Biochemist: The target is a TlpA family protein disulfide reductase from Bacteroidota: MKKLFFIALLSTFMGFSFAQQAPVAGPAIGEKAPELAFQNPEGKIIKLSDLKGKVVLIDFWAAWCRPCRMENPNVVKAYNKFHSKGFEVFSVSLDGDKASWINAIQADGLIWPYHVSDLMKWQSKAAAIYGVRSIPHTVLVGKDGRIIAKNLRGPALEQALEQIFK

The starting nanobody is: QVQLVESGGGLVQAGGSLRLSCAASGFTFSRANFHWYRQAPGKEREWVAAIFAKGGRTHYADSVKGRFTISRDNAKNTVYLQMNSLKPEDTAVYYCNVHIPRTFDDYDKYWGQGTQVTVSS

Computed backbone of the complex, before any changes:
């Protein structure tokens, strides 16, 4: 009994350490986009599945991420051009401070309603689900809910949307 | 020196109203974004409302929308939180929080000392 308890205690510690060392790969292109359900700035739960039937850009970003902020005008341009054709943006923030997050949404003109965060920075559950280790990171999801592309930025995003919405 | 001084808290019965003030000094008030937060005992600090520089755009947490109004008076360097239809769950210390633009995508952030709001049944 004492030896079994000691072995179980060691296994628990070793198992915990090993689980933290093993990074989780994100979903592959062609796979169904995993569900995301997190609070918007006002505290309402927003679900990725609410956008089924749309072409969705999942955009992992943060107010503190300078490259993300510089890419945001390109995302806004794509939204304005393609929203009426069935394009949506689902923004996932890796901010830890709600005021900073809200300030950046307003400053960058991110006019779409789908903004979520658990306010956990790099401990974000959404980032873990998608295997996100750096931002900006984007995932383009088709109308059937399957991943079409990842990390389309600048002109590549608009070019992909032009092909989709031909 | 940046200072934020909250006032207007107190004891009020459910259904009542209070107006909180945040008097600000030591920076260019008109360029800054302001937020109200609250913290009930034993809970995490909770965002309540925002008011942005220029244009006076506002945002509210769902739990207070329609009951609370944030406003600013640039001439008096003061932000207000009008709280109507108060509920016992609104009981908290209310904090004024300012975000002052420093550089591109960067802000200096300051907190007031807070003002207690207690809503009795």
């Amino acid at each position: 009994m004492k030896k079994l308890f000691f072995i179980a205690l060691l296994s628990t510690f070793m198992g915990f350490s090993f689980a933290q060392q093993a990074p989780v790969a994100g979903p592959a292109i062609g796979e169904k986009a995993p569900e995301l359900a997190f609070q918007n700035p006002e505290g309402k739960i927003i679900k990725l599945s609410d956008l089924k039937g749309k072409v969705v850009l999942i955009d992992f970003w943060a107010a503190w991420c300078r490259p993300c902020r510089m890419e945001n005008p390109n995302v806004v341009k794509a939204y304005n051009k393609f929203h009426s054709k069935g394009f949506e943006v689902f923004s996932v923030s890796l901010d830890g401070d709600k005021a900073s997050w809200i300030n950046a949404i307003q400053a960058d003109g991110l006019i779409w309603p789908y903004h979520v965060s658990d306010l956990m920075k790099w401990q974000s559950k959404a980032a873990a689900i998608y295997g996100v280790r750096s931002i900006p990171h984007t995932v383009l999801v088709g109308k059937d809910g399957r991943i079409i592309a990842k990390n389309l930025r600048g002109p590549a995003l608009e070019q992909a949307l032009e092909q989709i919405f031909k | 020196q940046v200072q934020l001084v909250e006032s207007g808290g107190g004891l009020v019965q459910a259904g009542g109203s209070l107006r909180l003030s945040c008097a600000a000094s030591g920076f260019t008030f008109s360029r800054a974004n302001f937020h109200w937060y609250r913290q009930a005992p034993g809970k995490e600090r909770e965002w309540v409302a925002a008011i942005f520089a220029k244009g006076g755009r506002t945002h509210y947490a769902d739990s207070v929308k329609g009951r609370f109004t944030i406003s600013r008076d640039n001439a008096k360097n003061t932000v207000y939180l009008q709280m109507n239809s108060l509920k016992p769950e609104d009981t908290a210390v209310y904090y004024c929080n300012v975000h002052i633009p420093r550089t591109f995508d960067d802000y200096d952030k300051y907190w007031g000392q807070g003002t207690q709001v207690t809503v009795s049944s």

Structural biologist: Every structure and binding outcome here comes from prediction, not measurement.

Biochemist: Numbering sequentially along each chain, what is the impact of the binder's CDR2 mutation p.Arg57Ile on binding strength?

Structural biologist: Predicted strength is unaffected, so the parent stays. Arginine and isoleucine both only graze target Gln106, suggesting that this position contributes little. Binder His59 trades a hydrogen bond to target Glu42 for packing against target Ile102.

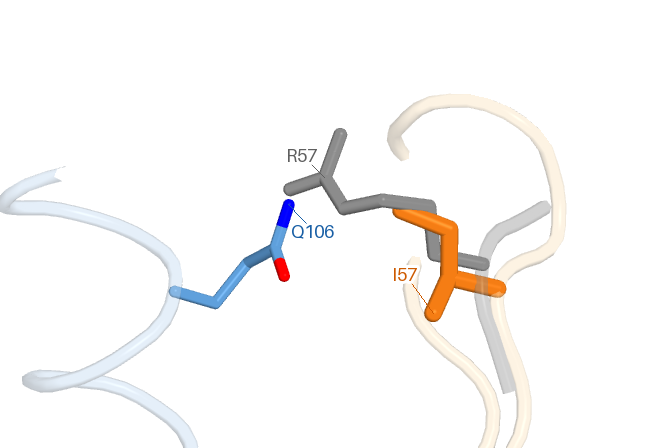
The site of p.Arg57Ile with target Gln106, showing the old side chain in gray, the new in orange and the target in blue. Each close-up shows one of several predicted models, with close polar atoms joined by dashes; some don't hold up in repeat predictions, and the text doesn't count them.

Biochemist: Is the CDR3 mutant p.Phe104Leu expected to keep, gain or lose binding?

Structural biologist: It is likely to gain a great deal, and becomes the parent. Phenylalanine has no steady contact, whereas leucine rests against the target's helical Arg69 and hydrogen-bonds to it through the binder backbone. Binder Asp105 also gains packing with target Trp64. The smaller side chain may let the loop settle closer.

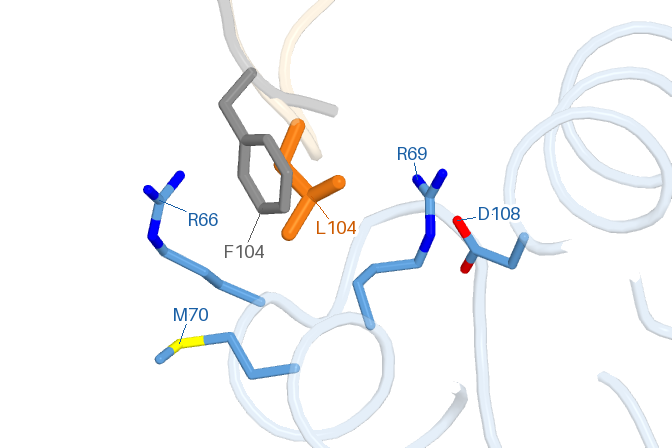
The site of p.Phe104Leu with target Arg66, Arg69, Met70 and Asp108.

Biochemist: Is neighbouring p.Asp105Phe expected to enhance or reduce affinity?

Structural biologist: It is expected to reduce it sharply. Aspartate packs against target Trp64 and Arg66 and forms a salt bridge with the latter. Phenylalanine lies against target Arg66, Arg69 and Met70, but cannot pair charges, and binder Leu104 loses its backbone hydrogen bond. The new packing apparently cannot compensate.

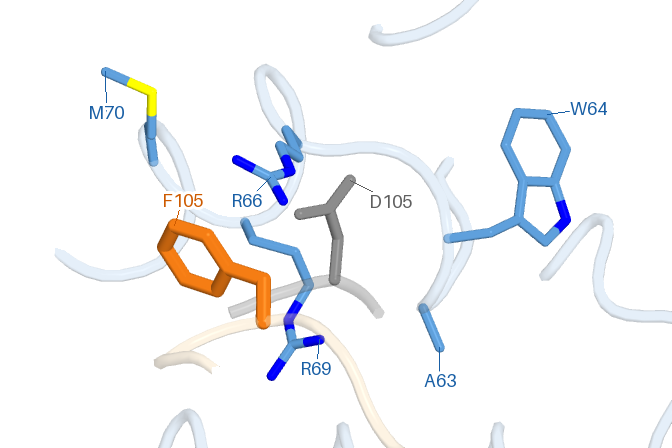
The site of p.Asp105Phe with target Trp64, Arg66, Arg69 and Met70.

Biochemist: Is p.His99Asn, in CDR3, worse at binding than the parent?

Structural biologist: No, it is predicted to be equivalent, and is not kept. Histidine packs against target Ala99 and Ser100 and hydrogen-bonds to the serine. Asparagine gives up that packing but bonds to target Asp97 and Ser100. Binder Tyr107 also engages that serine, and binder Lys109 forms a salt bridge with that aspartate, yet these polar contacts bring no net gain.

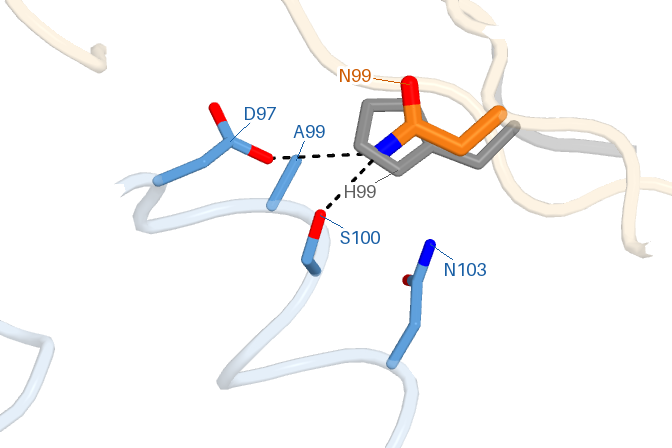
The site of p.His99Asn with target Asp97, Ala99, Ser100 and Asn103.

Biochemist: Is p.Asn97Phe, at the base of CDR3, predicted to strengthen or weaken binding?

Structural biologist: It is predicted to weaken it greatly. Asparagine only brushes target Ala99, while phenylalanine packs against it. Target Asp97 gains a salt bridge with binder Lys109 but loses its hydrogen bond to binder Tyr37, so the bulky ring may disturb a useful framework contact.

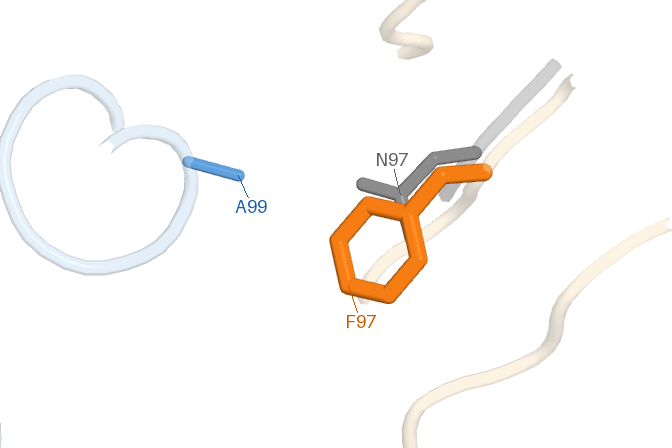
The site of p.Asn97Phe with target Ala99.

Biochemist: What happens with p.Ala50Tyr in CDR2 plus p.Asp105Glu?

Structural biologist: Predicted binding decreases steeply. In the parent, binder Ala50 just reaches target Ile102, and binder Asp105 pairs with target Arg66. The mutant cannot be placed reliably, so its contacts offer no explanation. Tyrosine's bulk or glutamate's extra length could be responsible.

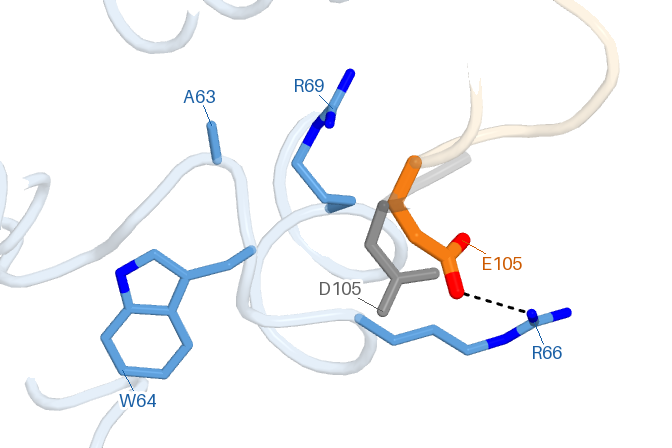
The site of p.Asp105Glu with target Trp64, Arg66 and Arg69.

Biochemist: How does p.Lys109Arg, in CDR3, affect binding strength?

Structural biologist: Computed strength decreases. Lysine lightly touches target Asp97 and Ser100, while arginine keeps the charge and adds a hydrogen bond to that serine. The contacts do not explain the loss.

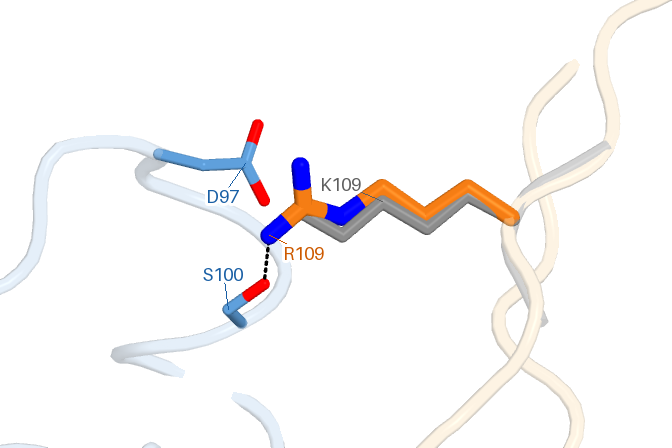
The site of p.Lys109Arg with target Asp97 and Ser100.

Biochemist: Should the CDR1 mutant p.Asn33Leu keep, gain or lose binding?

Structural biologist: It is expected to lose heavily. Asparagine hydrogen-bonds to the target's helical Asn103. Leucine is similar in size, but its side chain cannot make that bond. This may explain the loss, though the mutant's placement is uncertain.

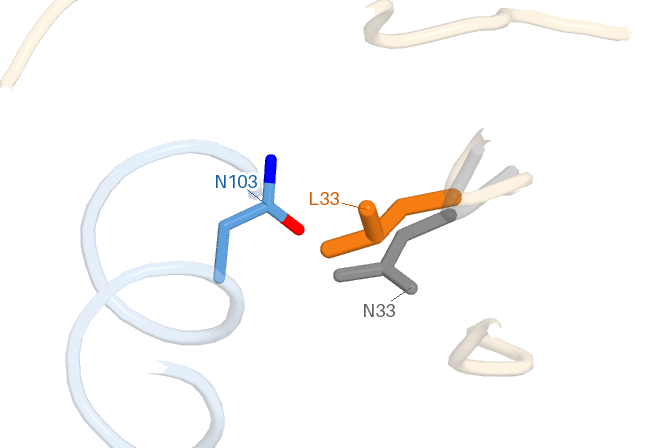
The site of p.Asn33Leu with target Asn103.

Biochemist: Is p.Asn33Gln with p.Asp105Val affinity-enhancing or affinity-reducing?

Structural biologist: It is expected to be strongly reducing, and no dependable pose emerges. Glutamine keeps the amide but may be too long for the bond to target Asn103, while valine removes the charge that pairs with target Arg66. Their effects cannot be separated.

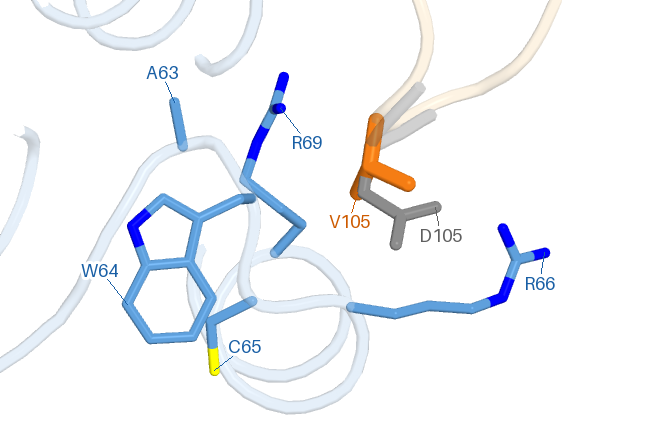
The site of p.Asp105Val with target Trp64, Cys65, Arg66 and Arg69.

Biochemist: Does p.Asp105Arg bind worse than the parent?

Structural biologist: Yes, it is predicted to be far worse. The position leaves target Trp64 and Arg66 for Arg69, Pro73 and a salt bridge with target Asp108. Binder Asp106 takes over pairing with target Arg66, but binder Leu104 loses its backbone hydrogen bond, as with phenylalanine at 105. Aspartate seems to support a loop arrangement that other salt bridges cannot replace.

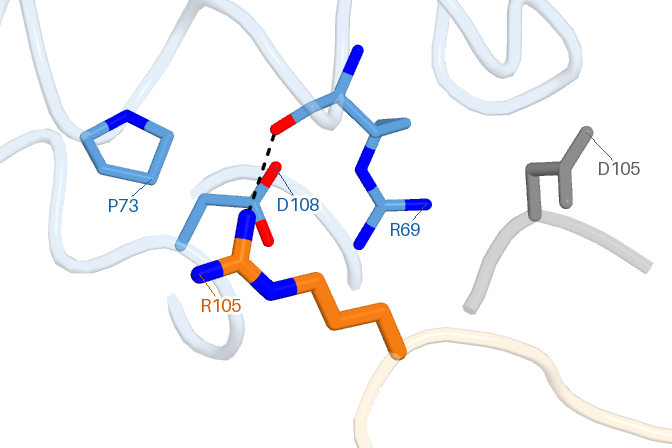
The site of p.Asp105Arg with target Arg69, Pro73 and Asp108, the old binder overlaid on the new pose.

Biochemist: Would p.Arg57Tyr with the CDR3 mutation p.Tyr107Phe strengthen or weaken binding?

Structural biologist: The pair is predicted to weaken it severely. Parent Arg57 only skims target Gln106, whereas parent Tyr107 hydrogen-bonds to target Arg69. Losing the hydroxyl could matter, but with two mutations and no trustworthy pose, the cause stays open.

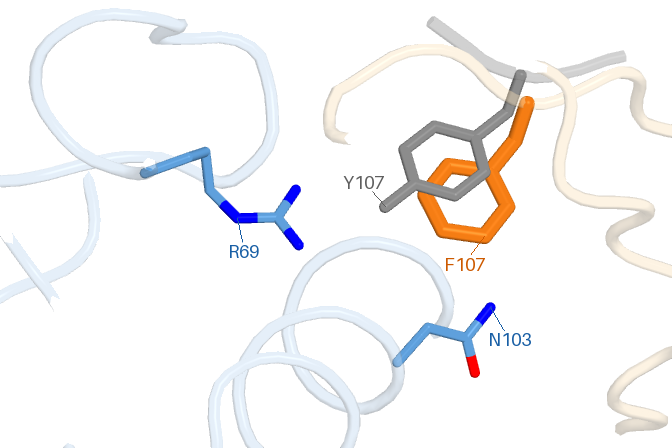
The site of p.Tyr107Phe with target Arg69 and Asn103.

Biochemist: Suppose CDR3 receives p.Thr103Ser and p.Tyr107Leu. What happens?

Structural biologist: Modelled binding decreases. Neither new residue holds a steady contact, so threonine's light touch on target Arg66 and tyrosine's bond to target Arg69 both disappear. This again suggests a role for the tyrosine without isolating it.

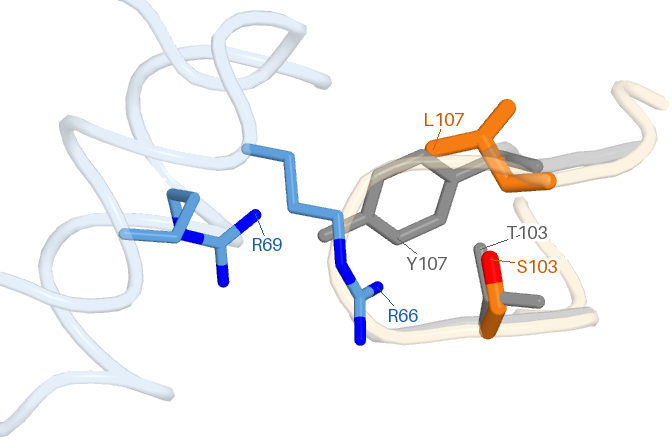
The sites of p.Tyr107Leu and p.Thr103Ser with target Arg66 and Arg69.

Biochemist: What is the impact of p.Phe52Ile in CDR2 together with p.Thr103Glu?

Structural biologist: Predicted binding strength falls sharply. Phenylalanine covers target Ile102 and Gln106, while isoleucine reaches only the latter. Glutamate finds no steady partner, although the threonine it replaces sits near target Arg66. Binder Leu104 also loses its hold on target Arg69, which may be the larger cost, and either mutation could cause that.

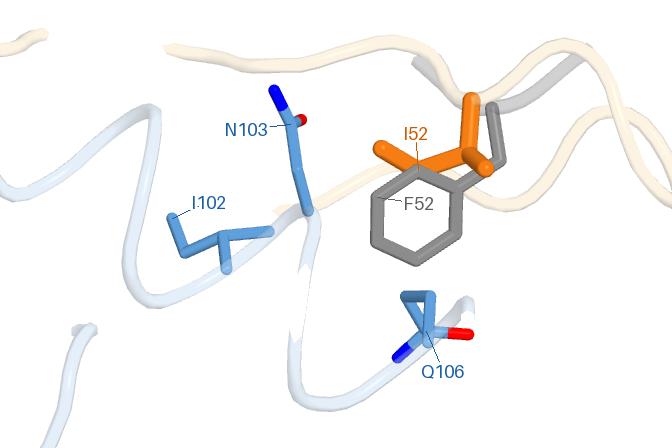
The site of p.Phe52Ile with target Ile102, Asn103 and Gln106.

Biochemist: Is p.His99Leu likely to keep, gain or lose binding?

Structural biologist: It is predicted to gain, and becomes the parent. Leucine gives up histidine's hydrogen bond but keeps the packing against target Ala99 and Ser100, and binder Lys109 gains a salt bridge with target Asp97. That bridge also appears with asparagine here, without benefit, so nonpolar packing against the helix plausibly makes the difference.

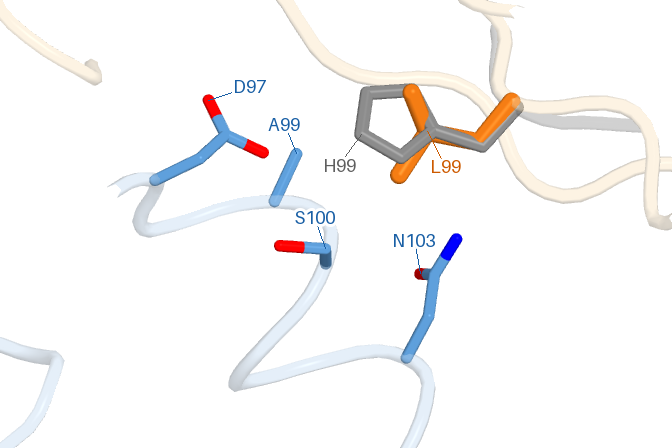
The site of p.His99Leu with target Asp97, Ala99, Ser100 and Asn103.

Biochemist: Do p.Thr103Val and p.Leu104Ile together enhance or reduce affinity?

Structural biologist: They are expected to do neither, so the parent stays. Isoleucine reproduces leucine's packing and backbone bond with target Arg69, and valine loses only a faint contact with target Arg66. These size-preserving swaps appear tolerated.

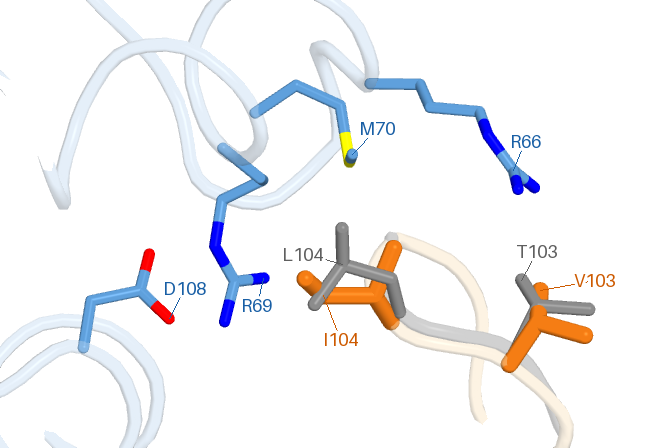
The sites of p.Leu104Ile and p.Thr103Val with target Arg66, Arg69, Met70 and Asp108.

Biochemist: Is p.Asn97Ser with p.Leu104Arg worse than the parent?

Structural biologist: Yes, its computed binding is much worse. Serine loses a marginal contact with target Ala99, arginine loses leucine's grip on target Arg69, and binder Asp105 stops packing against target Trp64 and Arg66. Repulsion near two target arginines is plausible, though the serine may contribute.

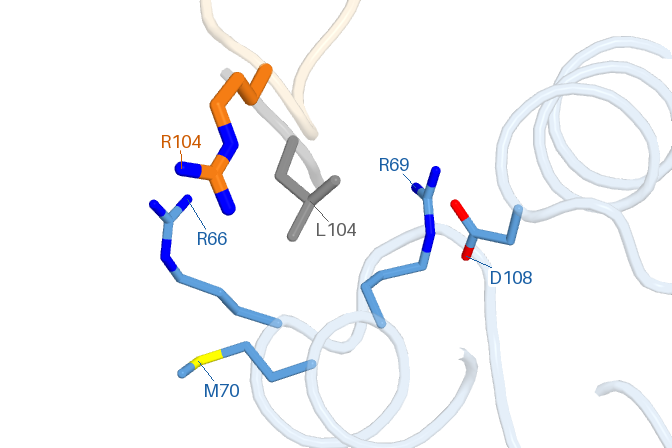
The site of p.Leu104Arg with target Arg66, Arg69, Met70 and Asp108.

Biochemist: Does p.Phe52Leu with p.Arg57His strengthen or weaken binding?

Structural biologist: It is predicted to strengthen it, and both mutations enter the parent. Leucine keeps the packing with target Gln106 but not Ile102, and histidine loses arginine's glancing contact. The backbone of binder Lys54 gains a hydrogen bond to target Gln106, so CDR2 may sit better, though neither mutation alone can take the credit.

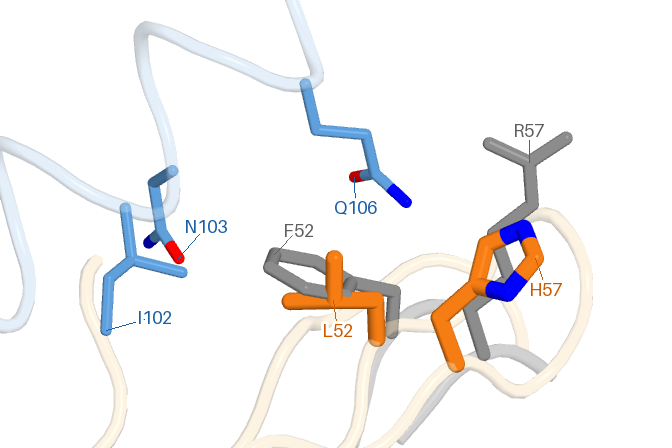
The sites of p.Phe52Leu and p.Arg57His with target Ile102, Asn103 and Gln106.

Biochemist: What happens on introducing p.Leu52Val and p.Leu104Gln?

Structural biologist: Predicted binding decreases greatly. Glutamine retains the contacts with target Arg69 and adds a bond to its backbone. Valine still touches target Gln106, but binder Asn33 and Lys54 lose their hydrogen bonds to it. The shorter valine may shift CDR2, or polar glutamine may be costly to bury.

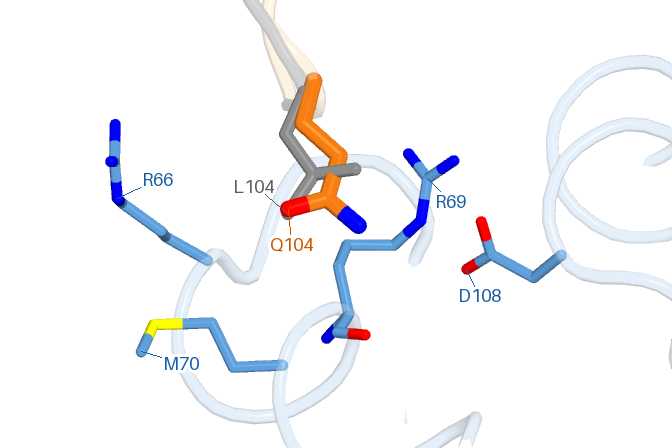
The site of p.Leu104Gln with target Arg66, Arg69, Met70 and Asp108.

Biochemist: Which design is best overall?

Structural biologist: The one carrying p.Phe52Leu, p.Arg57His, p.His99Leu and p.Phe104Leu, predicted to bind far better than the start: QVQLVESGGGLVQAGGSLRLSCAASGFTFSRANFHWYRQAPGKEREWVAAILAKGGHTHYADSVKGRFTISRDNAKNTVYLQMNSLKPEDTAVYYCNVLIPRTLDDYDKYWGQGTQVTVSS

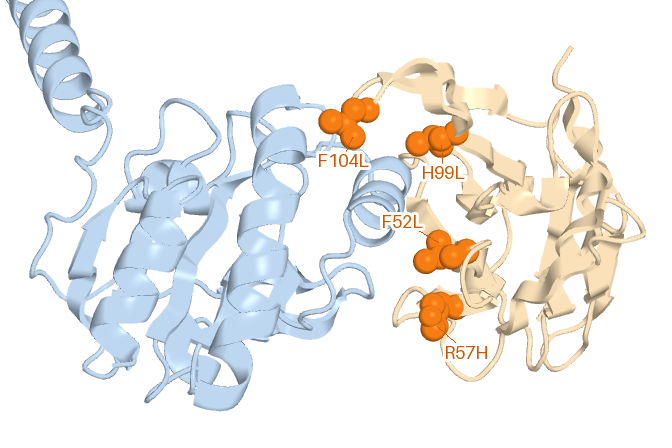
The final complex, with the target pale blue, the binder pale orange and side chains that differ from the start as orange spheres.

Biochemist: What does this target want from a binder?

Structural biologist: The predictions favor medium-sized aliphatic side chains among well-placed polar ones. In the binder, that means Leu99 against target Ala99 and Ser100, leucine or isoleucine at 104 against target Arg69, and Leu52, seen only alongside His57, against target Gln106.

They also favor keeping the binder's Asp105 for target Trp64 and Arg66, its Asn33 for target Asn103 and Gln106, its Lys109 for target Asp97, and probably its Tyr107, which ends up against target Ser100. Binder His35, Tyr37 and Trp47 hold the target stretch from Asp97 to Asn103, and binder His59, Tyr60, Asp62 and Lys65 surround target Glu42, although no mutant tests these.

The predictions disfavor phenylalanine at binder positions 97, 104 and 105, leucine at 33, and arginine at 105, 109 and possibly 104. Preserving the existing polar contacts generally looks safer than adding new ones.